Q: The target is guanylate kinase from the unclassified Parcubacteria group, and the binder is a nanobody.

Target: MKHLIVIAGPTGCGESSVTRGILERLKNSERFITTTSRTPRGSEKNGVDYNFISQDDFKKKIAENYFLEYSYIKNRDDYYGTPKHQIDQKIKENKILIFNYDLVGAKAIKENYPGETLSIFIVPESLDQIRKQLLARNPKMPLEDLAKRLKNAEEELKDQTEYEHILVNKYQRLGETIKNCYQLIKQSLG

Starting nanobody: QVQLQESGGGLVQAGGSLRLSCAASGNSFRLYTFGWYRQAPGKERELVASISRYGDTDYADSVKGRFTISRDNAKNTVYLQMNSLKPEDTAVYYCAAERVFLVRGVSPSDISYKYWGQGTQVTVSS

This is the structural model for those sequences.
């Protein structure tokens, strides 16, 4: 039974929207909440966007081997980490966890939970679809920013061969993509 | 874990060029962000250029327009092209690598690097 679901994809592909649709449909599911030592930004809330803890508490938890992997961002003096004990507890509670992680994070989950992880990569039909979706969210995006995001998306698409399943999110067909993703997850649950 | 080996250092006249190479051993080269650091005698080690796994680059002000970092995922190699070299560029140059985890959009200049090469000497004579 695969309790741990990684949903990834290039910038602008709709992975967060697919995750939201799955959470609305899949019983006993929740999005896994990453832990950080940075302070909340804007409207971010503890336990929703991140588990926000102090830097001192984060360092203490590192010493306790609390995280299966963590990163330190020195220019911001911020830590980010995946608390292993929280994953283990949710598995014991028969929860299904959804991770919106990149390939580095996906590999970390797979390495620590072999046989319990399902990985899904969301792809567009083309980079032009990514362009349209980015502009729909921010019609006034500077051309330089758009070009950089499209270059990043192109590089991120090279990661797709590392995932177990690839799902196409056709332009303006999010509902179909959510349905297909849900069916794939249900089949892996048995 | 990654192991790093620098090459391409040497003696060059001011105004000249050198290309440094950093060969990385092991699988998963694509997951790493790389940086080139340098350390001149009596000075602290400083980041001069960095490149993310997606190809985003950043440069110290002192080398902008003169140095270019690049990566070749097929050859597991990172390069530093150094043009218009000045005597103040004289240093031991180190390749560094780190696996950026969990955070999208982190600049490669913003991370702390865990893996280091042995260094290669660059000497620029006037």
């Amino acid at each position: 039974m695969k309790h741990l679901i990684v949903i990834a994809g290039p910038t602008g592909c709709g992975e967060s929207s697919v995750t939201r649709g799955i959470l609305e449909r899949l019983k006993n599911s929740e999005r896994f909440i990453t832990t950080t030592s940075r302070t909340p930004r804007g409207s971010e809330k503890n336990g929703v966007d991140y588990n926000f803890i102090s830097q001192d508490d984060f360092k203490k938890k590192i010493a306790e081997n609390y995280f299966l992997e963590y990163s330190y961002i020195k220019n911001r003096d911020d830590y980010y980490g995946t608390p292993k004990h929280q994953i283990d507890q949710k598995i014991k509670e028969n929860k299904i966890l959804i991770f919106n992680y990149d390939l580095v994070g996906a590999k970390a989950i797979k390495e620590n939970y072999p046989g319990e992880t399902l990985s899904i990569f969301i792809v567009p039909e083309s980079l032009d679809q990514i362009r349209k979706q980015l502009l729909a969210r921010n019609p006034k995006m500077p051309l330089e920013d758009l070009a950089k995001r499209l270059k990043n998306a192109e590089e991120e698409l090279k990661d797709q061969t590392e995932y177990e399943h690839i799902l196409v999110n056709k332009y303006q067909r999010l509902g179909e993509t959510i349905k297909n993703c849900y069916q794939l997850i249900k089949q892996s649950l048995g | 874990q990654v192991q790093l080996q620098e090459s391409g250092g040497g003696l060059v006249q001011a105004g000249g060029s050198l290309r440094l190479s950093c060969a990385a051993s092991g699988n998963s080269f694509r997951l790493y962000t790389f940086g080139w650091y340098r350390q001149a005698p009596g000075k602290e080690r400083e980041l001069v250029a960095s490149i993310s796994r997606y190809g985003d680059t950043d440069y110290a002000d002192s080398v902008k327009g003169r140095f270019t970092i690049s990566r070749d995922n097929a050859k597991n190699t990172v390069y530093l092209q150094m043009n218009s070299l000045k005597p103040e560029d004289t240093a031991v140059y180190y390749c560094a690598a780190e696996r950026v985890f969990l955070v999208r959009g982190v600049s490669p200049s913003d991370i702390s690097y865990k893996y280091w090469g042995q260094g290669t000497q660059v000497t620029v004579s006037s």

What is the site like?

A: It spans helices, strands and loops, mixing acidic target residues such as E69, E111, E156 and D159 with greasy ones such as I73, Y80 and V104. Numbering runs sequentially along each chain, with no antibody scheme. Every complex here is modelled, so structures and binding outcomes are predictions, not measurements. Each mutant is compared with the baseline, the best design so far.

Q: In the binder, Y54 of CDR2 rests against target E155 and E156, while I111 of CDR3 grazes target Y72, I73 and K74. What do Y54Q and I111E do together?

A: The mutant is predicted to bind far worse. No reliable pose emerges, so contacts cannot explain the loss, and neither substitution can be singled out.

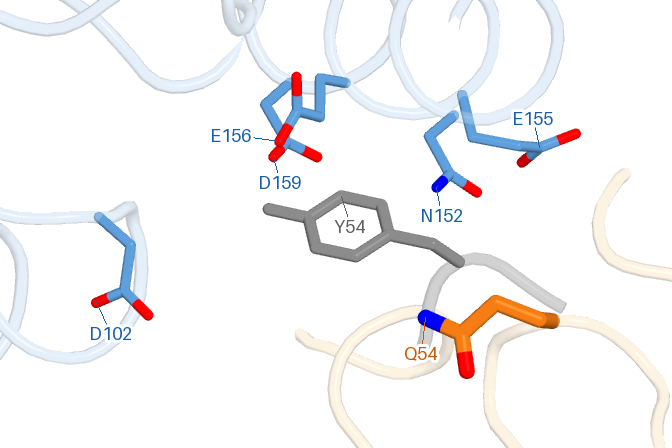
Y54Q near target E155, E156 and D159, with the old side chain gray, the new one orange and target residues blue. Dashes in these pictures mark polar contacts in a single prediction; the text counts only contacts that most of the models share.

Q: What about V106I, where the CDR3 valine leans on target I73?

A: Predicted binding is essentially unchanged. Isoleucine meets the same I73, and its extra carbon seems to add little.

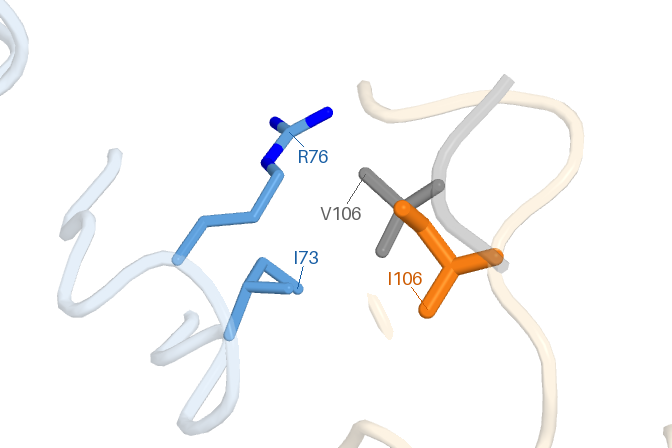
V106I beside target I73 and R76.

Q: In CDR3, L102 lies against target T34, G81 and Y101, and S112 against target Y72. How does L102Q with S112L fare?

A: It is about level with the baseline. Glutamine keeps target Y101 and hydrogen bonds to the backbone of N100 and D102, while leucine stays on Y72. Binder F101 loses target T82 and V104, which may offset the new bonds.

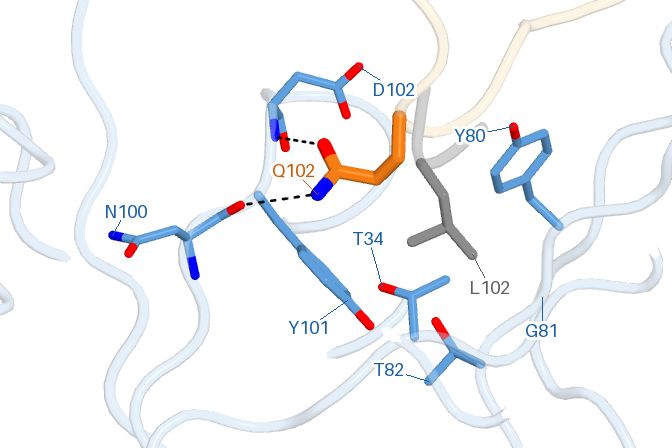
L102Q among target T34, N100, Y101 and D102.

Q: L31 in CDR1 contacts target L103 and V104, and R53 in CDR2 forms a salt bridge with target D159. What follows from L31Y plus R53K?

A: The calculation has no real preference. The pose shifts, with tyrosine spreading over more of the target and hydrogen bonding to D159, while lysine only brushes N152. The salt bridge from position 53 goes, as does binder R99's to target E111, so gains and losses plausibly cancel.

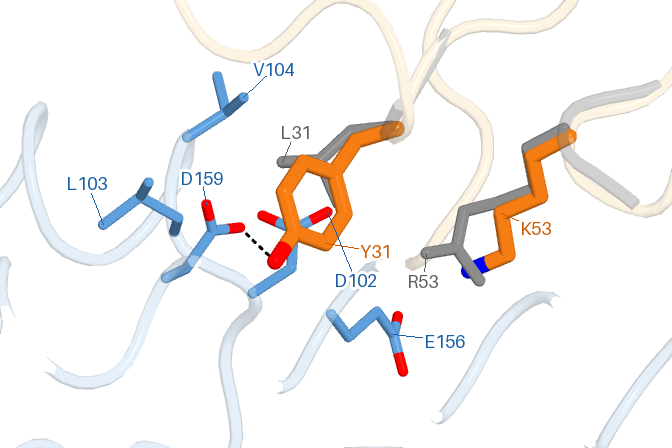
L31Y and R53K near target L103, V104 and D159, with the old binder laid onto the new pose.

Q: And Y54H alone, replacing the tyrosine on target E155 and E156?

A: The modelled interaction stays about as strong. Histidine retains E155, and binder S28 gains a hydrogen bond to target E111. Tyrosine itself appears dispensable.

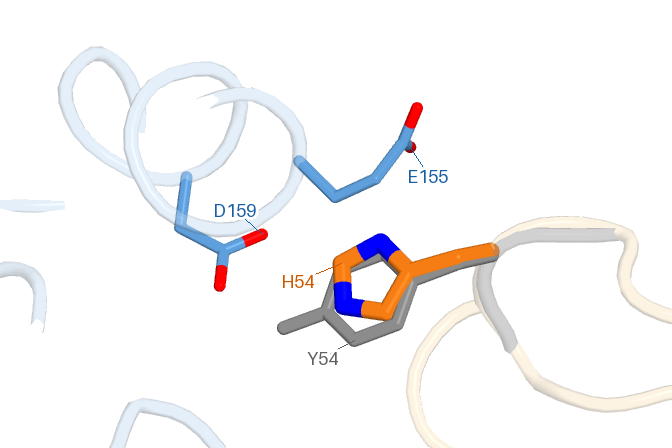
Y54H by target E155 and D159, with the old binder laid onto the new pose.

Q: D56 in CDR2 skims target K148 and N152. What if D56N accompanies L102R, replacing the leucine on target T34, G81 and Y101?

A: Expected binding hardly moves. Asparagine hydrogen bonds to target N152, while arginine keeps only Y101 of leucine's partners. A small gain could be masking a small loss.

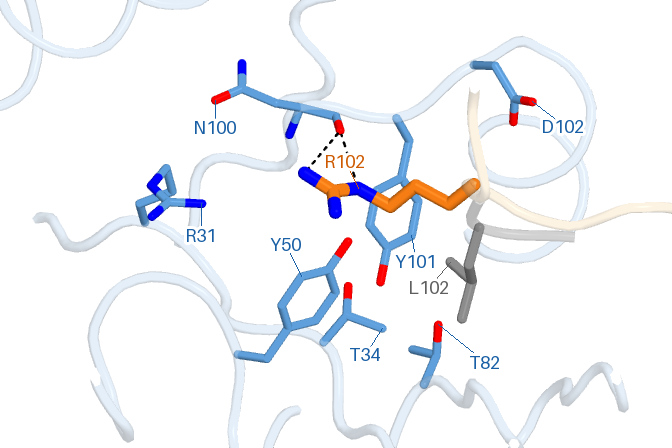
L102R among target T34, Y101 and D102.

Q: R99 in CDR3 forms salt bridges with target E69 and E111 and touches V104. What happens with R99S plus Y54R, at the tyrosine on target E155 and E156?

A: This is a much poorer predicted binder, with no trustworthy pose. Losing arginine's charge pairing is a plausible cause, though this mutant cannot separate the substitutions.

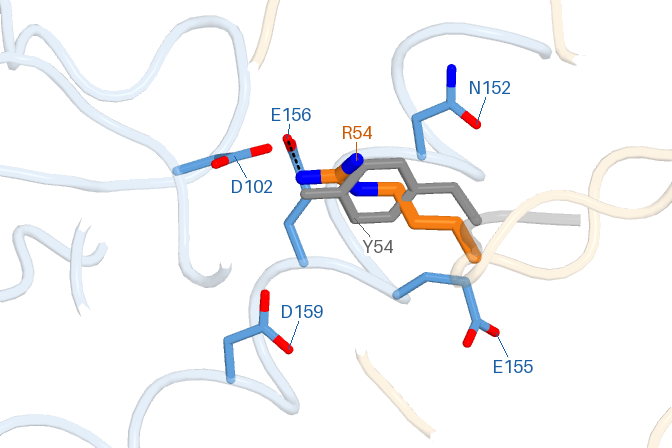
Y54R near target E155, E156 and D159.

Q: Suppose those same residues, both facing target glutamates, change through Y54K and R99Y?

A: The calculation heavily disfavors that too, again without a dependable pose. Both mutants remove binder R99 and put a positive charge at 54, so either could be responsible.

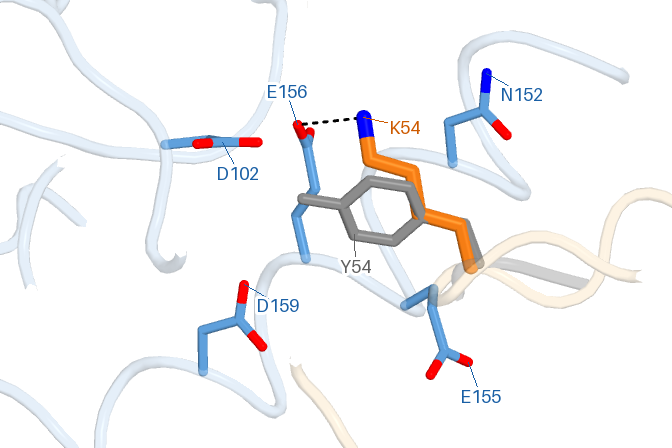
Y54K near target E155, E156 and D159.

Q: What if Y54R, by target E155 and E156, is paired instead with L102N, by target T34, G81 and Y101?

A: It is predicted to bind about as well as the baseline. The new arginine bonds to the backbone of target E155 and forms a salt bridge with D159, while binder R30 loses its own to D159. Asparagine touches target Y101 and hydrogen bonds with D102. Since Y54R is tolerated here, removing R99 becomes the likelier cause of the preceding losses.

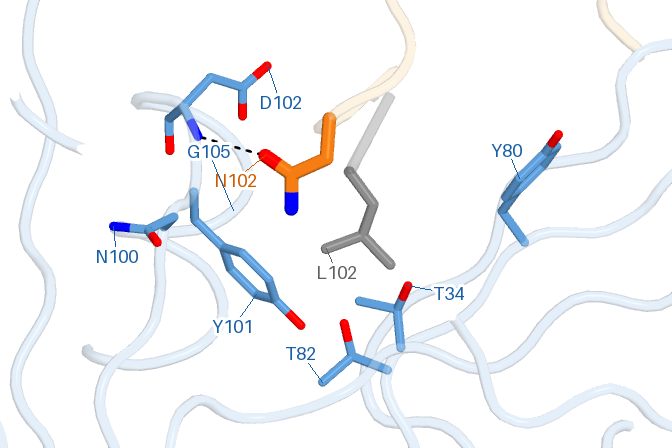
L102N among target T34, Y101 and D102.

Q: F101 in CDR3 nestles among target E69, Y70, T82, V104, G105 and A108, its backbone hydrogen bonded to S71. What does F101I do?

A: It makes little difference to predicted binding. Isoleucine keeps target E69, Y70, V104 and the S71 bond, and binder S112 gains a backbone bond with target Y72. The ring may contribute less than its broad contact suggests.

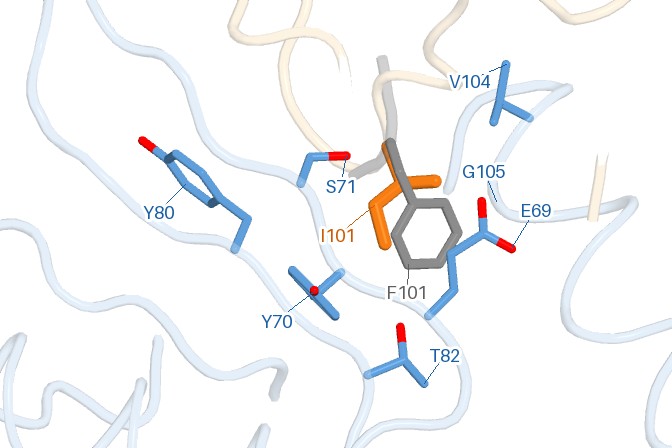
F101I among target E69, Y70, S71 and V104.

Q: How about R53L, at the arginine paired with target D159?

A: The mutant and baseline come out roughly even in the calculation. Leucine merely grazes target V104, suggesting that this salt bridge is expendable.

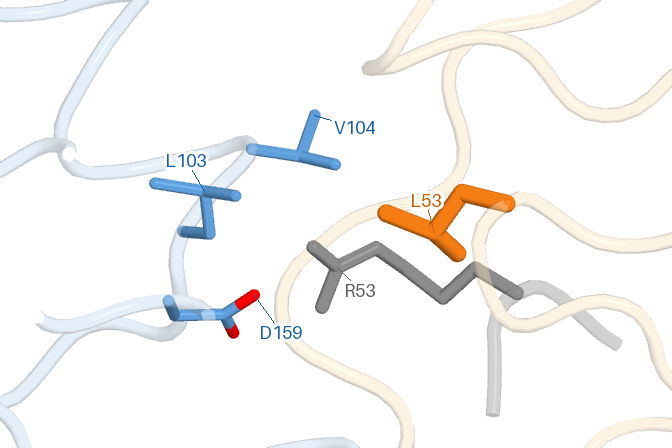
R53L near target L103, V104 and D159.

Q: S28 in CDR1 has no lasting target contact, and binder D56 only skims target K148 and N152. What comes of S28N with D56W?

A: The modelled interaction gets stronger, and this mutant replaces the starting design as the baseline. Asparagine lightly touches target K107 and E111, tryptophan brushes N152, and binder R53 now rests on target V104. Such light contacts do not really explain the gain or show which substitution matters.

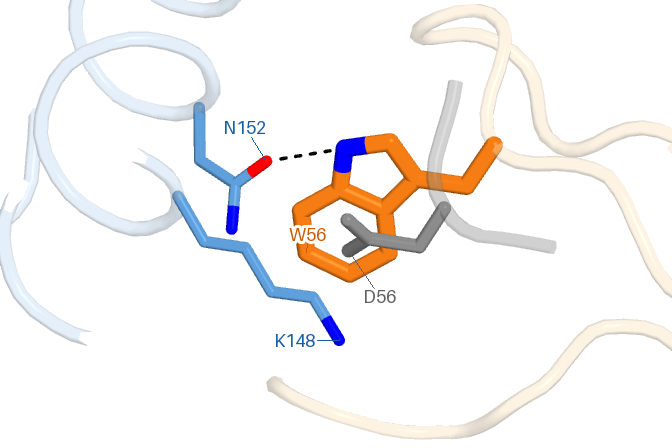
D56W beside target K148 and N152.

Q: In this baseline, binder F101 contacts target E69, Y70, G81, T82, Y101, V104 and G105. What about F101Y?

A: No appreciable change in binding is predicted. Tyrosine occupies much the same place, keeps the backbone bond to target S71 and adds a hydrogen bond to T82. That bond may only repay the cost of taking the hydroxyl out of water.

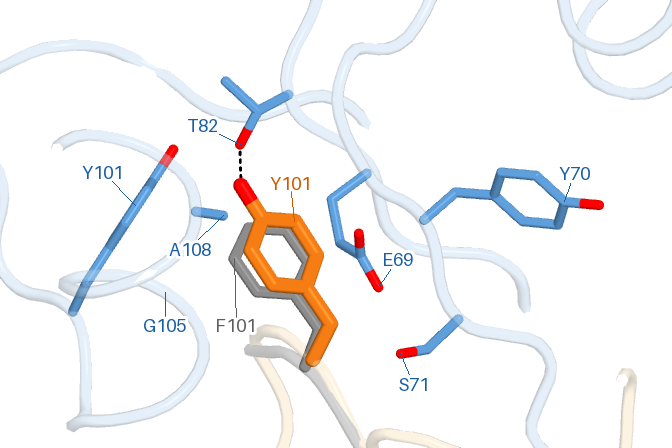
F101Y among target E69, Y70, S71 and T82.

Q: The binder's G105, in CDR3, lies just within reach of target R76, and its I111 grazes target Y72, I73 and K74. How do G105L and I111P fare?

A: The mutant is expected to be a far weaker binder, and its pose is unresolved. Glycine permits unusual backbone angles and proline restricts the backbone, so either substitution might distort the loop. Both mutants that alter I111 fare badly, but neither isolates it.

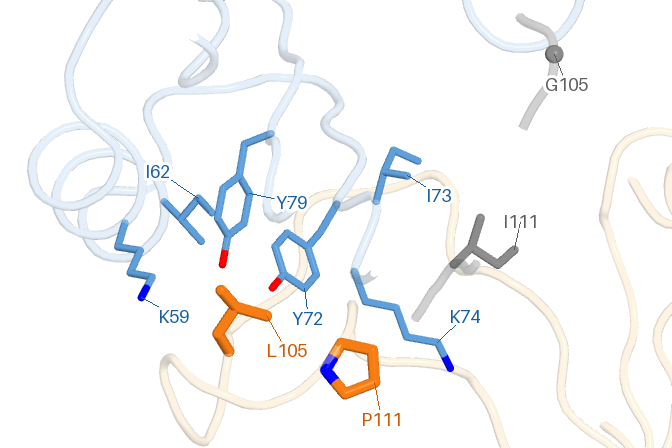
G105L and I111P with target Y72, I73 and K74, the mutant laid onto the earlier design's pose.

Q: Binder Y54 now lies against target E155, E156 and D159, and hydrogen bonds to D159. What does Y54L do?

A: It is predicted to bind better, so Y54L joins S28N and D56W in the baseline. Leucine keeps target E155 and E156 but gives up D159, while binder R30 loses target E162 and binder R53 loses target V104. The gain belongs to this substitution, yet lost contacts do not account for it. Perhaps leucine fits the carbon stems of the glutamates better than rings or polar side chains do.

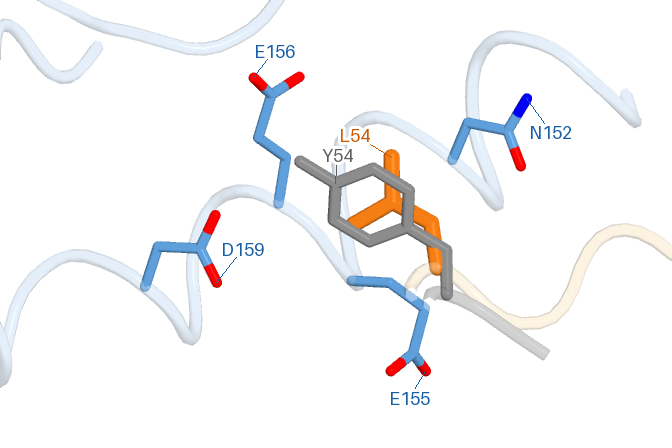
Y54L near target N152, E155, E156 and D159.

Q: Here binder W56 rests on target K148 and N152, and binder F101 on target E69, Y70, T82, V104, G105 and A108. What about W56N with F101A?

A: The calculation favors this mutant, and it becomes the baseline. Asparagine hydrogen bonds to target N152, which binder L54 now also touches, though binder R53 loses a salt bridge to target D102. Alanine keeps target E69, V104 and the backbone bond to S71, so the backbone may matter more than bulk at 101. Neither substitution can take the credit alone, and asparagine at 56 makes the same bond in an earlier, neutral mutant.

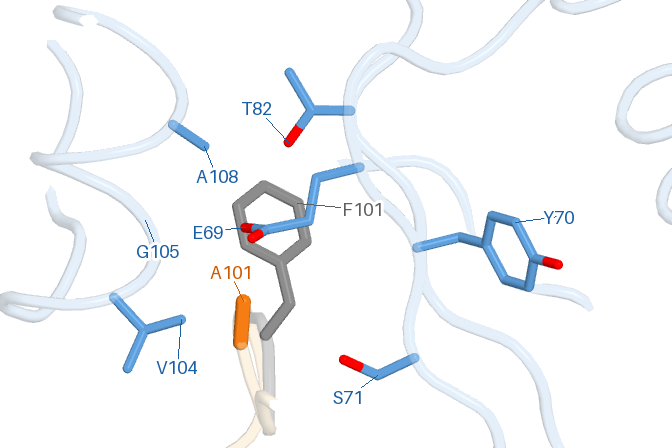
F101A among target E69, S71, T82 and V104.

Q: Which design is best overall?

A: The one carrying S28N, Y54L, D56N and F101A relative to the start. It is a far better predicted binder than the starting nanobody, with moderate confidence in its modelled interface.

Its sequence: QVQLQESGGGLVQAGGSLRLSCAASGNNFRLYTFGWYRQAPGKERELVASISRLGNTDYADSVKGRFTISRDNAKNTVYLQMNSLKPEDTAVYYCAAERVALVRGVSPSDISYKYWGQGTQVTVSS

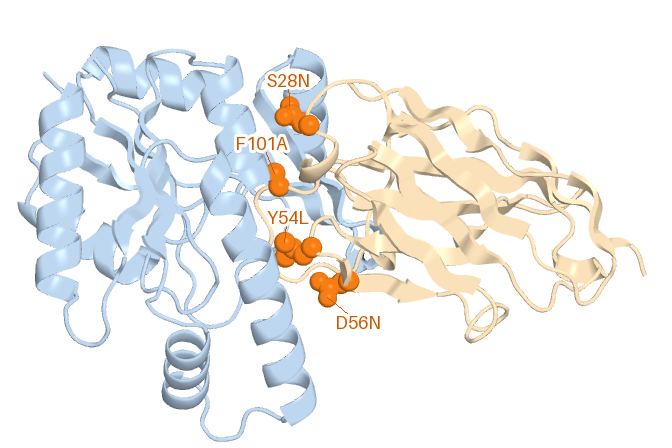
The final complex, with the target pale blue, the binder pale orange and side chains that differ from the start as orange spheres.

Q: What does this target want from a binder?

A: The predictions favor positive charge facing the acidic site. The best evidence is for binder R99, paired with target E69 and E111. Binder R104 pairs with target E15 and E156, and binder R30 with target D159, though neither is varied; binder R53 is replaceable.

Nonpolar contact comes from binder L31 on target L103 and V104, binder L102 and V103 around target Y80, and binder V106 on target I73. Backbone bonds tie binder 101 to target S71, and binder D110 to target K74 and N75.

Within the binder, the calculation favors leucine at 54 and, in combination, alanine at 101 with asparagines at 28 and 56, which hydrogen bond to target E111 and N152 respectively. Extra hydrogen bonds at binder 31, 101 or 102 bring no evident predicted benefit. The predictions argue against replacing the binder's R99, G105 or I111, although each warning rests on paired substitutions.